Biochemist: This site on a cyclic nucleotide-binding domain-containing protein from Chloroflexota mixes greasy side chains with arginines and acids. How does a 71-residue, two-helix minibinder cover the first while accommodating the charges?

The target sequence: MVSPELLRRYPFFSGLDEERLVFLAKAAQEDSVAAGEYFFRDGDTLNNLYILMDGEVAITATLPTKGREIVLSSINPGEVFAWSALVPPYQATSAAKAVSPCRVVALDCAPLRTRFAEDHTFGYVIMAQLAQVMRDRIRAMRMETIACLAD

The starting binder: MEEELENIKREAYEIDDQLKRLSIQRYLVREAEDPEERKALIKAYKRDIRELEDAMDELIRFLDEELEEEE

Modelled complex:
Amino acid sequence: MVSPELLRRYPFFSGLDEERLVFLAKAAQEDSVAAGEYFFRDGDTLNNLYILMDGEVAITATLPTKGREIVLSSINPGEVFAWSALVPPYQATSAAKAVSPCRVVALDCAPLRTRFAEDHTFGYVIMAQLAQVMRDRIRAMRMETIACLAD
Amino acid sequence: MEEELENIKREAYEIDDQLKRLSIQRYLVREAEDPEERKALIKAYKRDIRELEDAMDELIRFLDEELEEEE
Repeated sequence: MVSPELLRRYPFFSGLDEERLVFLAKAAQEDSVAAGEYFFRDGDTLNNLYILMDGEVAITATLPTKGREIVLSSINPGEVFAWSALVPPYQATSAAKAVSPCRVVALDCAPLRTRFAEDHTFGYVIMAQLAQVMRDRIRAMRMETIACLAD
Repeated sequence: MEEELENIKREAYEIDDQLKRLSIQRYLVREAEDPEERKALIKAYKRDIRELEDAMDELIRFLDEELEEEE
């Protein structure tokens, strides 16, 4: 488990009352991953959602035609990844590789999935935060396009 | 309701898959050597980003409304 105060440092956990935040804190732990190691690979069953505390993570995919692994995006401190652990079929759509030594909060999503069936409002709150994260990612991609592809 | 939450989860999974597809499109734009092909890829990429962002805005609006009703 981690302290609820640690989770409060990250926007993903905003909008939660104390009881729900404590529940998440009990399902979470700090972890370290060495540079070059994978958190998961494309197609893996996902049990954890992660928040990057320190380091850099590359999200990668393998191109279907040549089997070449390409970097799709970078995850920076404060950002969430592997949110497919919250949604069926709970499978990775990409790989995640530590580019540097990383520290993460690893949130075990199995108890969350069970709890959402008992507390639908909790599910809506978490899904709303996830949707915000996804939209911010899309907007960042659009802003990058304007800046990088103008010439 | 549990059915509505499950539908939201399904939509989130589909959007995540579309994010992967967009990221591959971005890679293909960067790799394109033919100017006409690159121009067409950029146009498609910009359109698809806007469409996905619009879908996300709608999903977020729906979630906000549901949370206000749960109060």

Structural biologist: Each trial mutates the reference, meaning the best design so far. All structures and outcomes come from computation, and none is confirmed by experiment.

Biochemist: Would you keep the L5E/Y13N/L22S/L63F variant or drop it?

Structural biologist: Drop it; predicted binding suffers greatly. Binder Leu5 rests against target Gly123 and Tyr124, and binder Tyr13 against the target's Val87 loop; their polar replacements hardly reach the target. Binder Phe63 keeps the leucine's partners, and position 22 stays marginal. Lost nonpolar cover is a plausible cause, though no mutation is isolated.

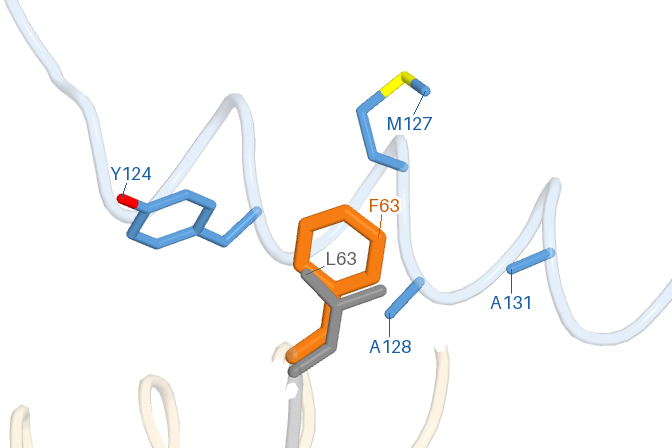
L63F beside target Tyr124, Met127, Ala128 and Ala131, with the old side chain gray, the new one orange and target residues blue. These views use one predicted model apiece and draw its polar contacts as dashes; the description keeps to bonds found in a majority of the models.

Biochemist: Does D16I retain, exceed or fall short of the reference's binding?

Structural biologist: It exceeds it in the prediction and becomes the reference. In the binder's first helix, Asp16 hydrogen-bonds to target Ser84 and Thr93 beside Trp83. Isoleucine gives up those bonds, keeps Trp83 and reaches Met134. Binder Tyr13 also gains target Ser84, Pro88 and a hydrogen bond to the Gln91 backbone. I infer that burying a carboxylate here costs more than its bonds repay.

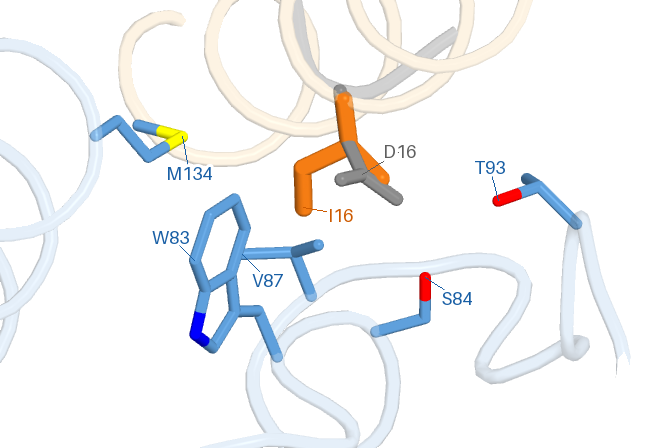
D16I among target Trp83, Ser84, Thr93 and Met134.

Biochemist: Can you tell me whether K20T damages the interface?

Structural biologist: No, binding likely holds. Binder Lys20 forms a salt bridge with target Asp42. Threonine loses it but still touches and hydrogen-bonds to target Thr93, so the bridge looks dispensable. A tie leaves the reference as it is.

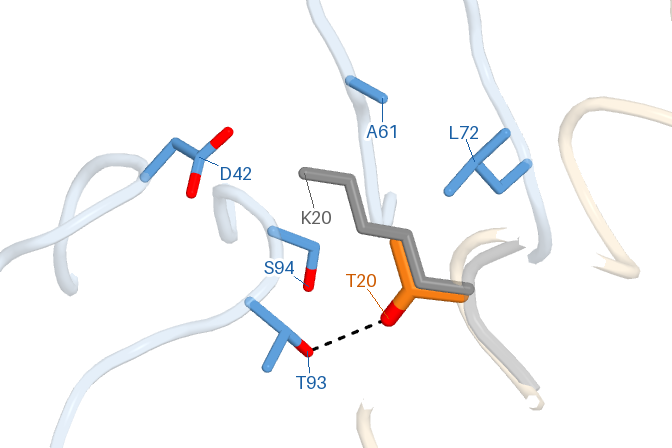
K20T near target Asp42 and Thr93.

Biochemist: How would you classify the effect of E53R on binding?

Structural biologist: Unchanged, as modelled. Glu53, in the binder's second helix, pairs with target Arg139 and Arg142. Arginine instead puts like charge beside Arg142, and binder Asp57 loses its bridge to target Arg135. These salt bridges may earn little, perhaps because water competes for them.

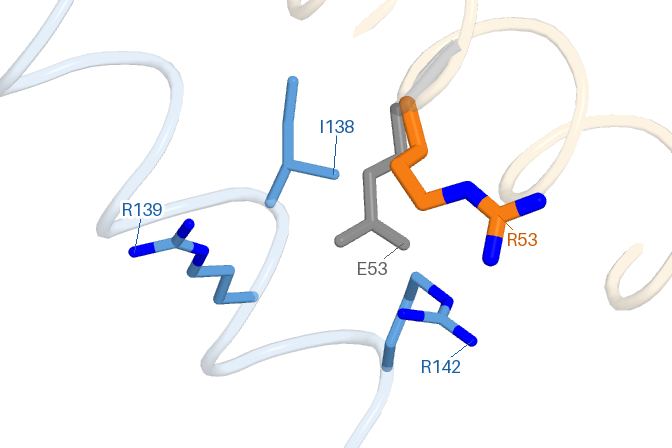
E53R facing target Ile138, Arg139 and Arg142.

Biochemist: Does K9M/R30K/R38K/E53L make this a better binder?

Structural biologist: Yes, by prediction, and all four mutations enter the reference. Binder Met9 keeps the lysine's contacts with target Val87 and Pro88 and adds Met127. Binder Leu53 trades salt bridges for packing against target Ile138, Arg139 and Arg142; arginine has a hydrocarbon stem that leucine can cover. Binder Lys30 preserves the bridge to target Glu144, while Lys38 makes no lasting contact. Extra nonpolar packing may explain the gain, but the credit belongs to the set.

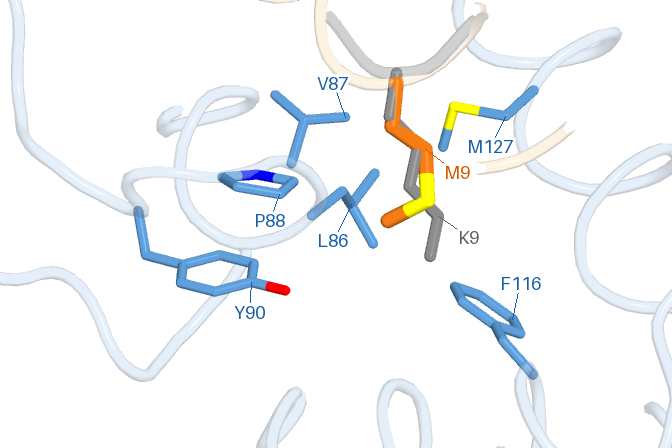
K9M beside target Val87, Pro88 and Met127.

Biochemist: What is the expected outcome of L5Y/Y45Q/K46Q/E70Y?

Structural biologist: Likely impaired relative to the reference. Binder Tyr5 contacts target His120 in place of Gly123, and neighboring Ile8 loses target Tyr124 and Met127. Binder Gln45 hydrogen-bonds to target Thr145 but abandons Leu149, while Gln46 still touches Thr145. Binder Tyr70 lacks the glutamate's hydrogen bond to target Thr121. Any of these losses could contribute.

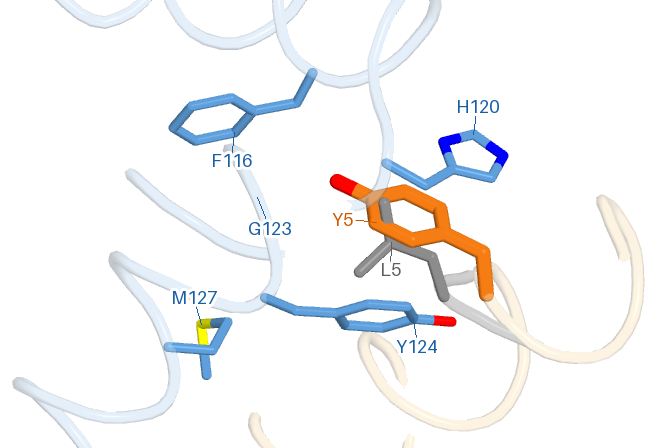
L5Y near target His120, Gly123 and Tyr124.

Biochemist: Keep or drop R21K?

Structural biologist: Either way; computed binding doesn't shift, so the reference retains arginine. Neither side chain at binder position 21 engages the target consistently, and the charge is conserved.

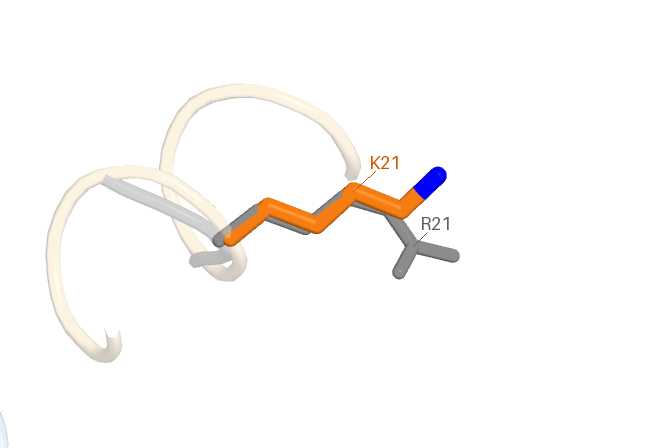
R21K, with no target residue close enough to draw.

Biochemist: Does Y13S/S23Q/R26K/L63Y match, exceed or fall short of the reference?

Structural biologist: It falls far short in the prediction. Binder Tyr13 spreads across target Ser84, Val87, Pro88, Pro89 and Thr93, whereas serine manages only Val87 and a hydrogen bond to the Pro88 backbone. Binder Tyr63 loses target Tyr124. Binder Gln23 adds target Met141 and a hydrogen bond to Ser73, and Lys26 still pairs with target Glu144. I suspect the missing ring at 13, since aromatics sit well against prolines, but position 63 changes too.

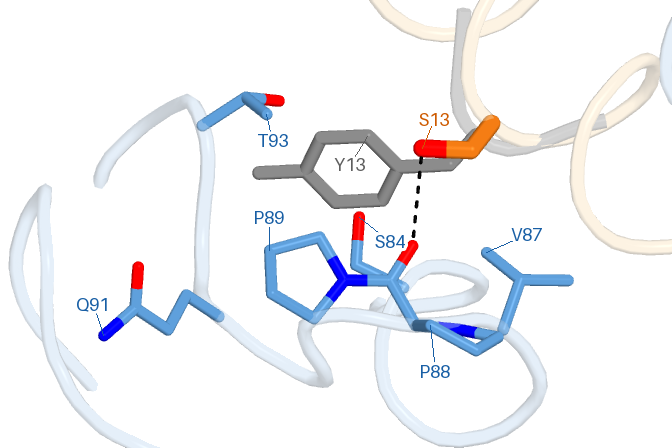
Y13S against target Val87, Pro88, Pro89 and Thr93.

Biochemist: Does I24V damage the interface?

Structural biologist: No, binding likely holds, and the reference stays. Isoleucine and valine at binder position 24 both only graze target Leu63 and Leu72, so removing a carbon probably uncovers little.

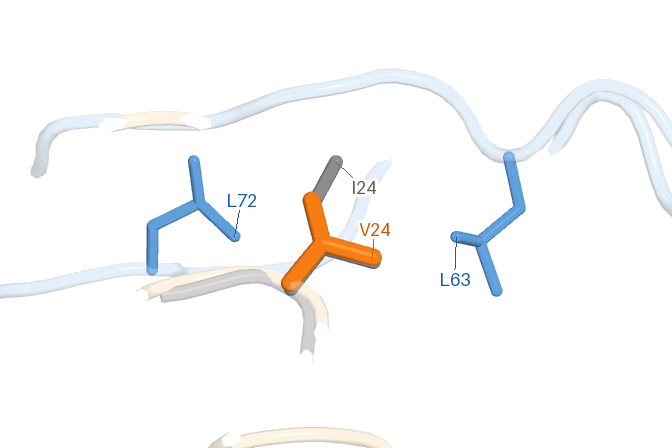
I24V near target Leu63 and Leu72.

Biochemist: With D17K, is binding increased, decreased or unchanged?

Structural biologist: Predicted to be unchanged, so it is not adopted. Binder position 17 only brushes target Thr93 with either charge, and has no ionic partner on the target to lose.

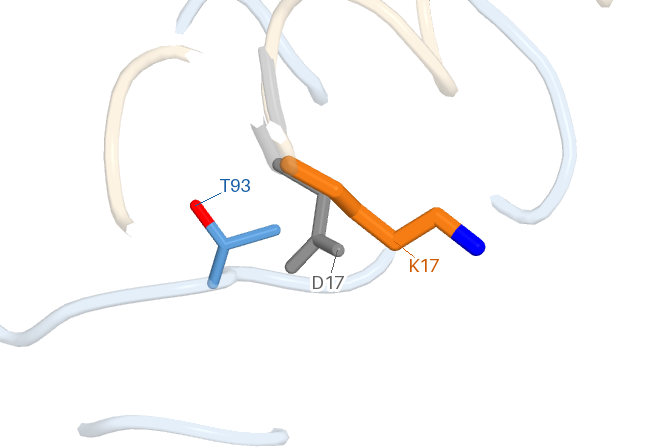
D17K beside target Thr93.

Biochemist: Does A12S make a better binder?

Structural biologist: No, it's no different in the prediction, and alanine stays. Binder Ala12 lies loosely against target Val87, Met127, Leu130 and Met134, and serine skims all but Leu130. The fit seems loose enough to admit a hydroxyl.

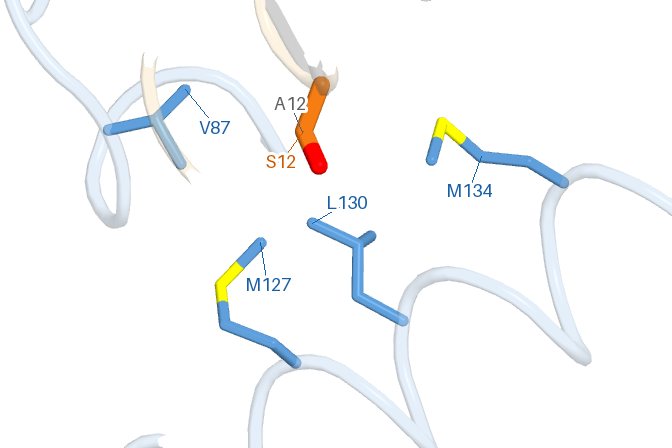
A12S among target Val87, Met127, Leu130 and Met134.

Biochemist: What do you expect from I15M?

Structural biologist: Binding likely comparable to the reference, which stands. Both side chains at binder position 15 lean on target Met134, suggesting that a branched or an unbranched hydrophobe will serve.

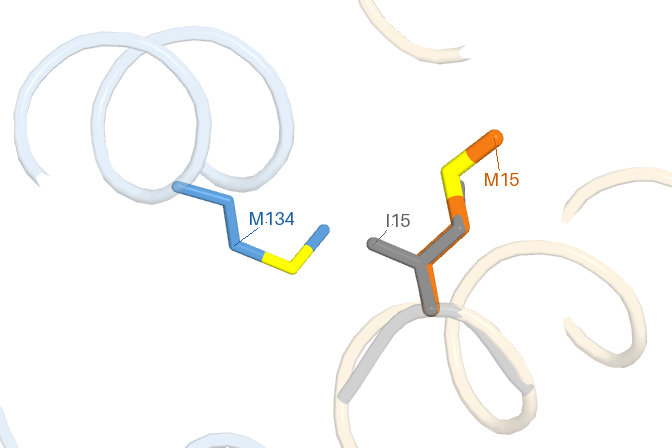
I15M next to target Met134.

Biochemist: Would you keep E2D or drop it?

Structural biologist: Either way; modelled binding stays level, so it isn't carried forward. Near the binder's N-terminus, aspartate keeps the glutamate's contact with target His120 and adds a hydrogen bond to Tyr124. Such a bond may simply replace one to water.

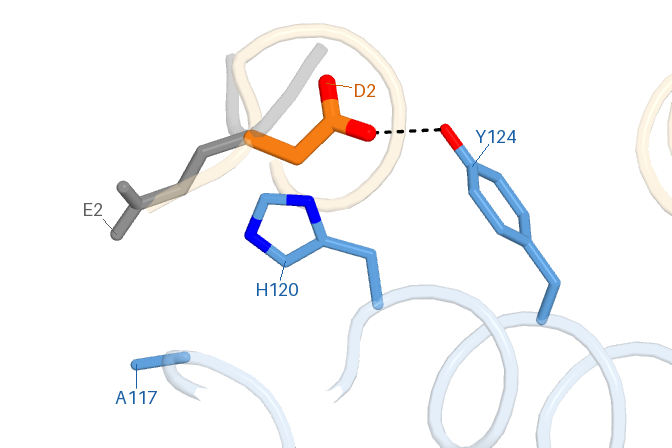
E2D near target His120 and Tyr124.

Biochemist: Where does M1L/K20P/I49K/L53I stand against the reference?

Structural biologist: Its predicted binding falls short. Binder Leu1 shifts to target Phe116 and Ala117, losing the backbone hydrogen bond to Tyr124. Binder Lys49 brings positive charge alongside target Arg139, despite forming backbone hydrogen bonds, and both it and binder Ile53 lose target Arg142. Binder Pro20 forfeits the bridge to target Asp42, but threonine does that harmlessly, so proline's strain on a helix is the likelier problem at that position. The causes remain entangled.

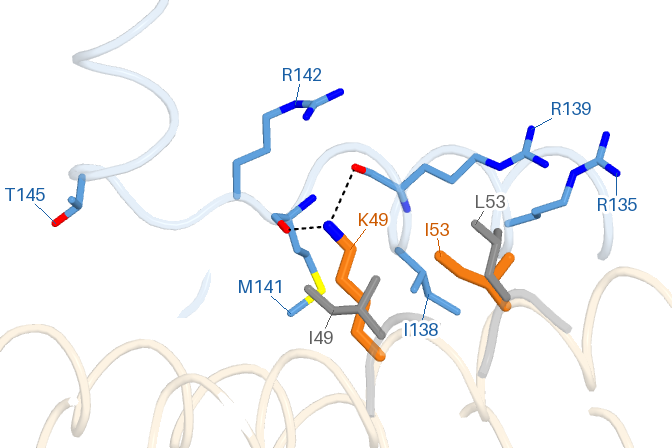
I49K/L53I facing target Ile138, Arg139, Met141 and Arg142.

Biochemist: Is L19R damaging to the interface?

Structural biologist: Yes, binding likely suffers, so leucine stays. Binder Leu19 nestles against target Trp83, Arg137 and Met141. Arginine loses Trp83 and Met141, lying instead along Met134 and Ile138 with its charge near Arg137. Unlike position 53, this spot seems to reject a cation, perhaps because hydrophobic neighbors shield it from water.

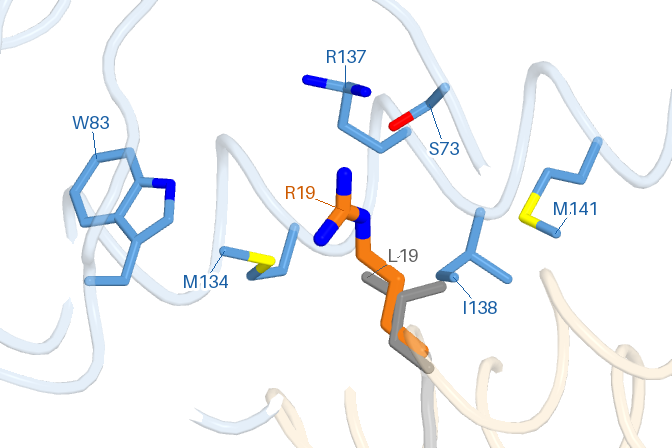
L19R among target Trp83, Met134, Arg137, Ile138 and Met141.

Biochemist: Classify the effect of E2Y/M9L/I16N/M56Y on binding.

Structural biologist: Sharply decreased, as computed. Binder Asn16 restores the hydrogen bonds to target Ser84 and Thr93, while binder Tyr13 loses the contacts it gains with Ile16. That mirrors the D16I result, although three other mutations could contribute. Binder Leu9 loses target Val87, Tyr2 stays with target His120, and the bulkier binder Tyr56 keeps the methionine's partners, adding a hydrogen bond to the target Ala131 backbone.

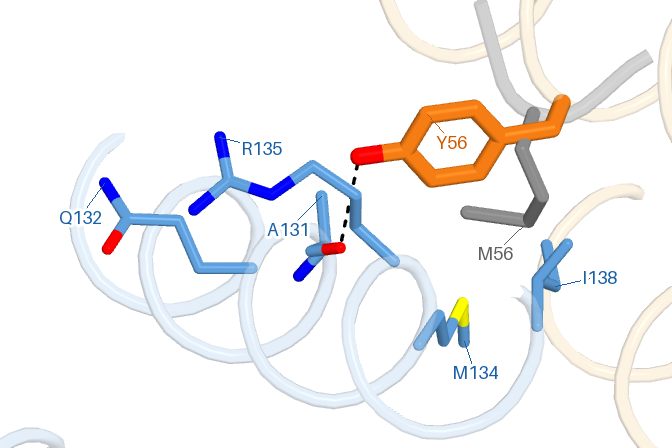
M56Y against target Ala131, Met134, Arg135 and Ile138.

Biochemist: Is the binder any better with K46R?

Structural biologist: No, it's predicted to be no different, and lysine remains. Both side chains at binder position 46 rest on target Thr145. Arginine adds a hydrogen bond to that residue's backbone, apparently for little gain.

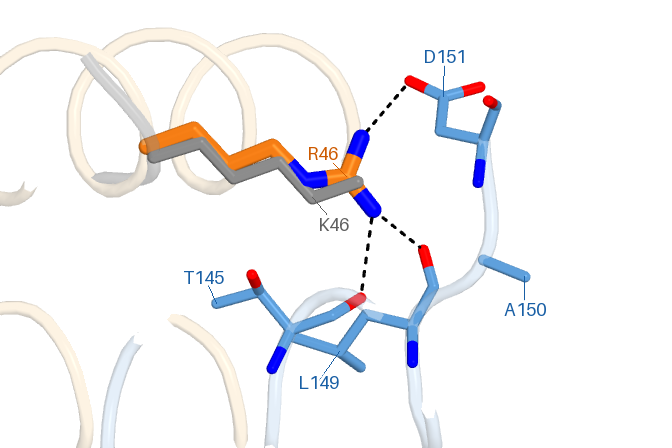
K46R beside target Thr145 and Leu149.

Biochemist: What outcome is expected for I8D/M9R/I16L/I49V?

Structural biologist: Likely much impaired relative to the reference. Binder Ile8 covers target Tyr124 and Met127, which aspartate scarcely reaches. Binder Arg9 keeps the methionine's partners and hydrogen-bonds to target Tyr90 and the Leu86 backbone. Binder Leu16 retains target Trp83, but neighboring Leu19 loses it, and binder Val49 loses target Met141. Two charges entering a greasy patch are my main suspects, though neither is tested alone.

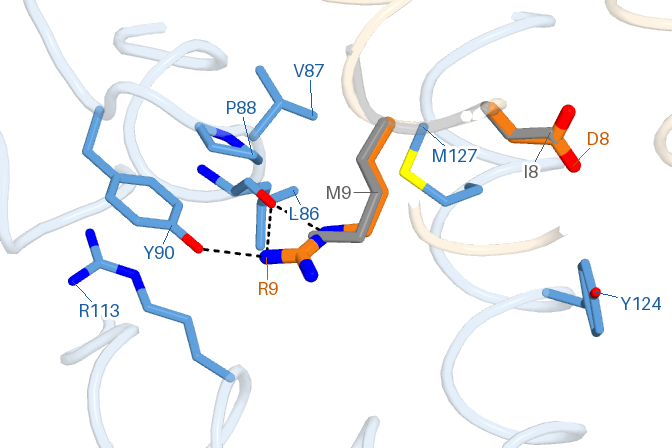
I8D/M9R near target Leu86, Val87, Tyr90, Tyr124 and Met127.

Biochemist: And M1I/K46N/D57W/L59F: keep or drop?

Structural biologist: Drop it; predicted binding suffers. Binder Ile1 loses the backbone hydrogen bond to target Tyr124, and Asn46 withdraws from target Thr145. Binder Trp57 gives up the bridge to target Arg135 with little packing in return. Binder Phe59 still meets target Ala131, but nearby binder Ile60 and Leu63 lose target Gln132 and Tyr124, respectively. That bridge also vanishes with E53R at no cost, so it is unlikely to be the whole explanation.

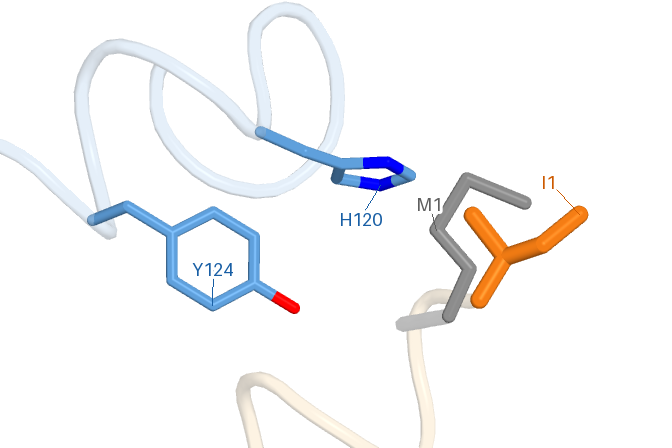
M1I near target His120 and Tyr124.

Biochemist: Which design comes out best overall?

Structural biologist: The one carrying K9M/D16I/R30K/R38K/E53L, which has a confidently modelled interface and is predicted to bind better than the start.

Its sequence: MEEELENIMREAYEIIDQLKRLSIQRYLVKEAEDPEEKKALIKAYKRDIRELLDAMDELIRFLDEELEEEE

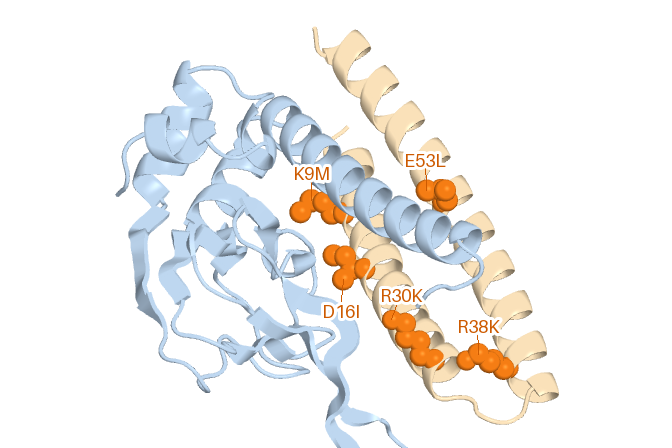
The final complex, with the target pale blue, the binder pale orange and side chains that differ from the start as orange spheres.

Biochemist: So what does this target want from a binder?

Structural biologist: The predictions favor a continuous nonpolar face. The clearest evidence is at binder positions 16 and 19, beside target Trp83: isoleucine outperforms aspartate at 16, and leucine outperforms arginine at 19.

Grouped mutations suggest, less firmly, keeping binder Tyr13 over the target's Val87 to Pro89 loop, and binder Leu5, Ile8, Met9 and Leu63 around target Tyr124 and Met127. Binder Ile49, Leu53 and Met56 supply aliphatic cover for the target helix from Ala131 to Arg142, though 53 also tolerates charge. Cations at binder positions 26 and 30 complement target Glu144, but their necessity is untested.

Reversing charge at binder position 17 or adding hydrogen bonds at 2 or 46 brings no predicted gain. The predictions argue against charges in the greasy patches and, more tentatively, against shrinking binder Tyr13 or placing proline within a helix.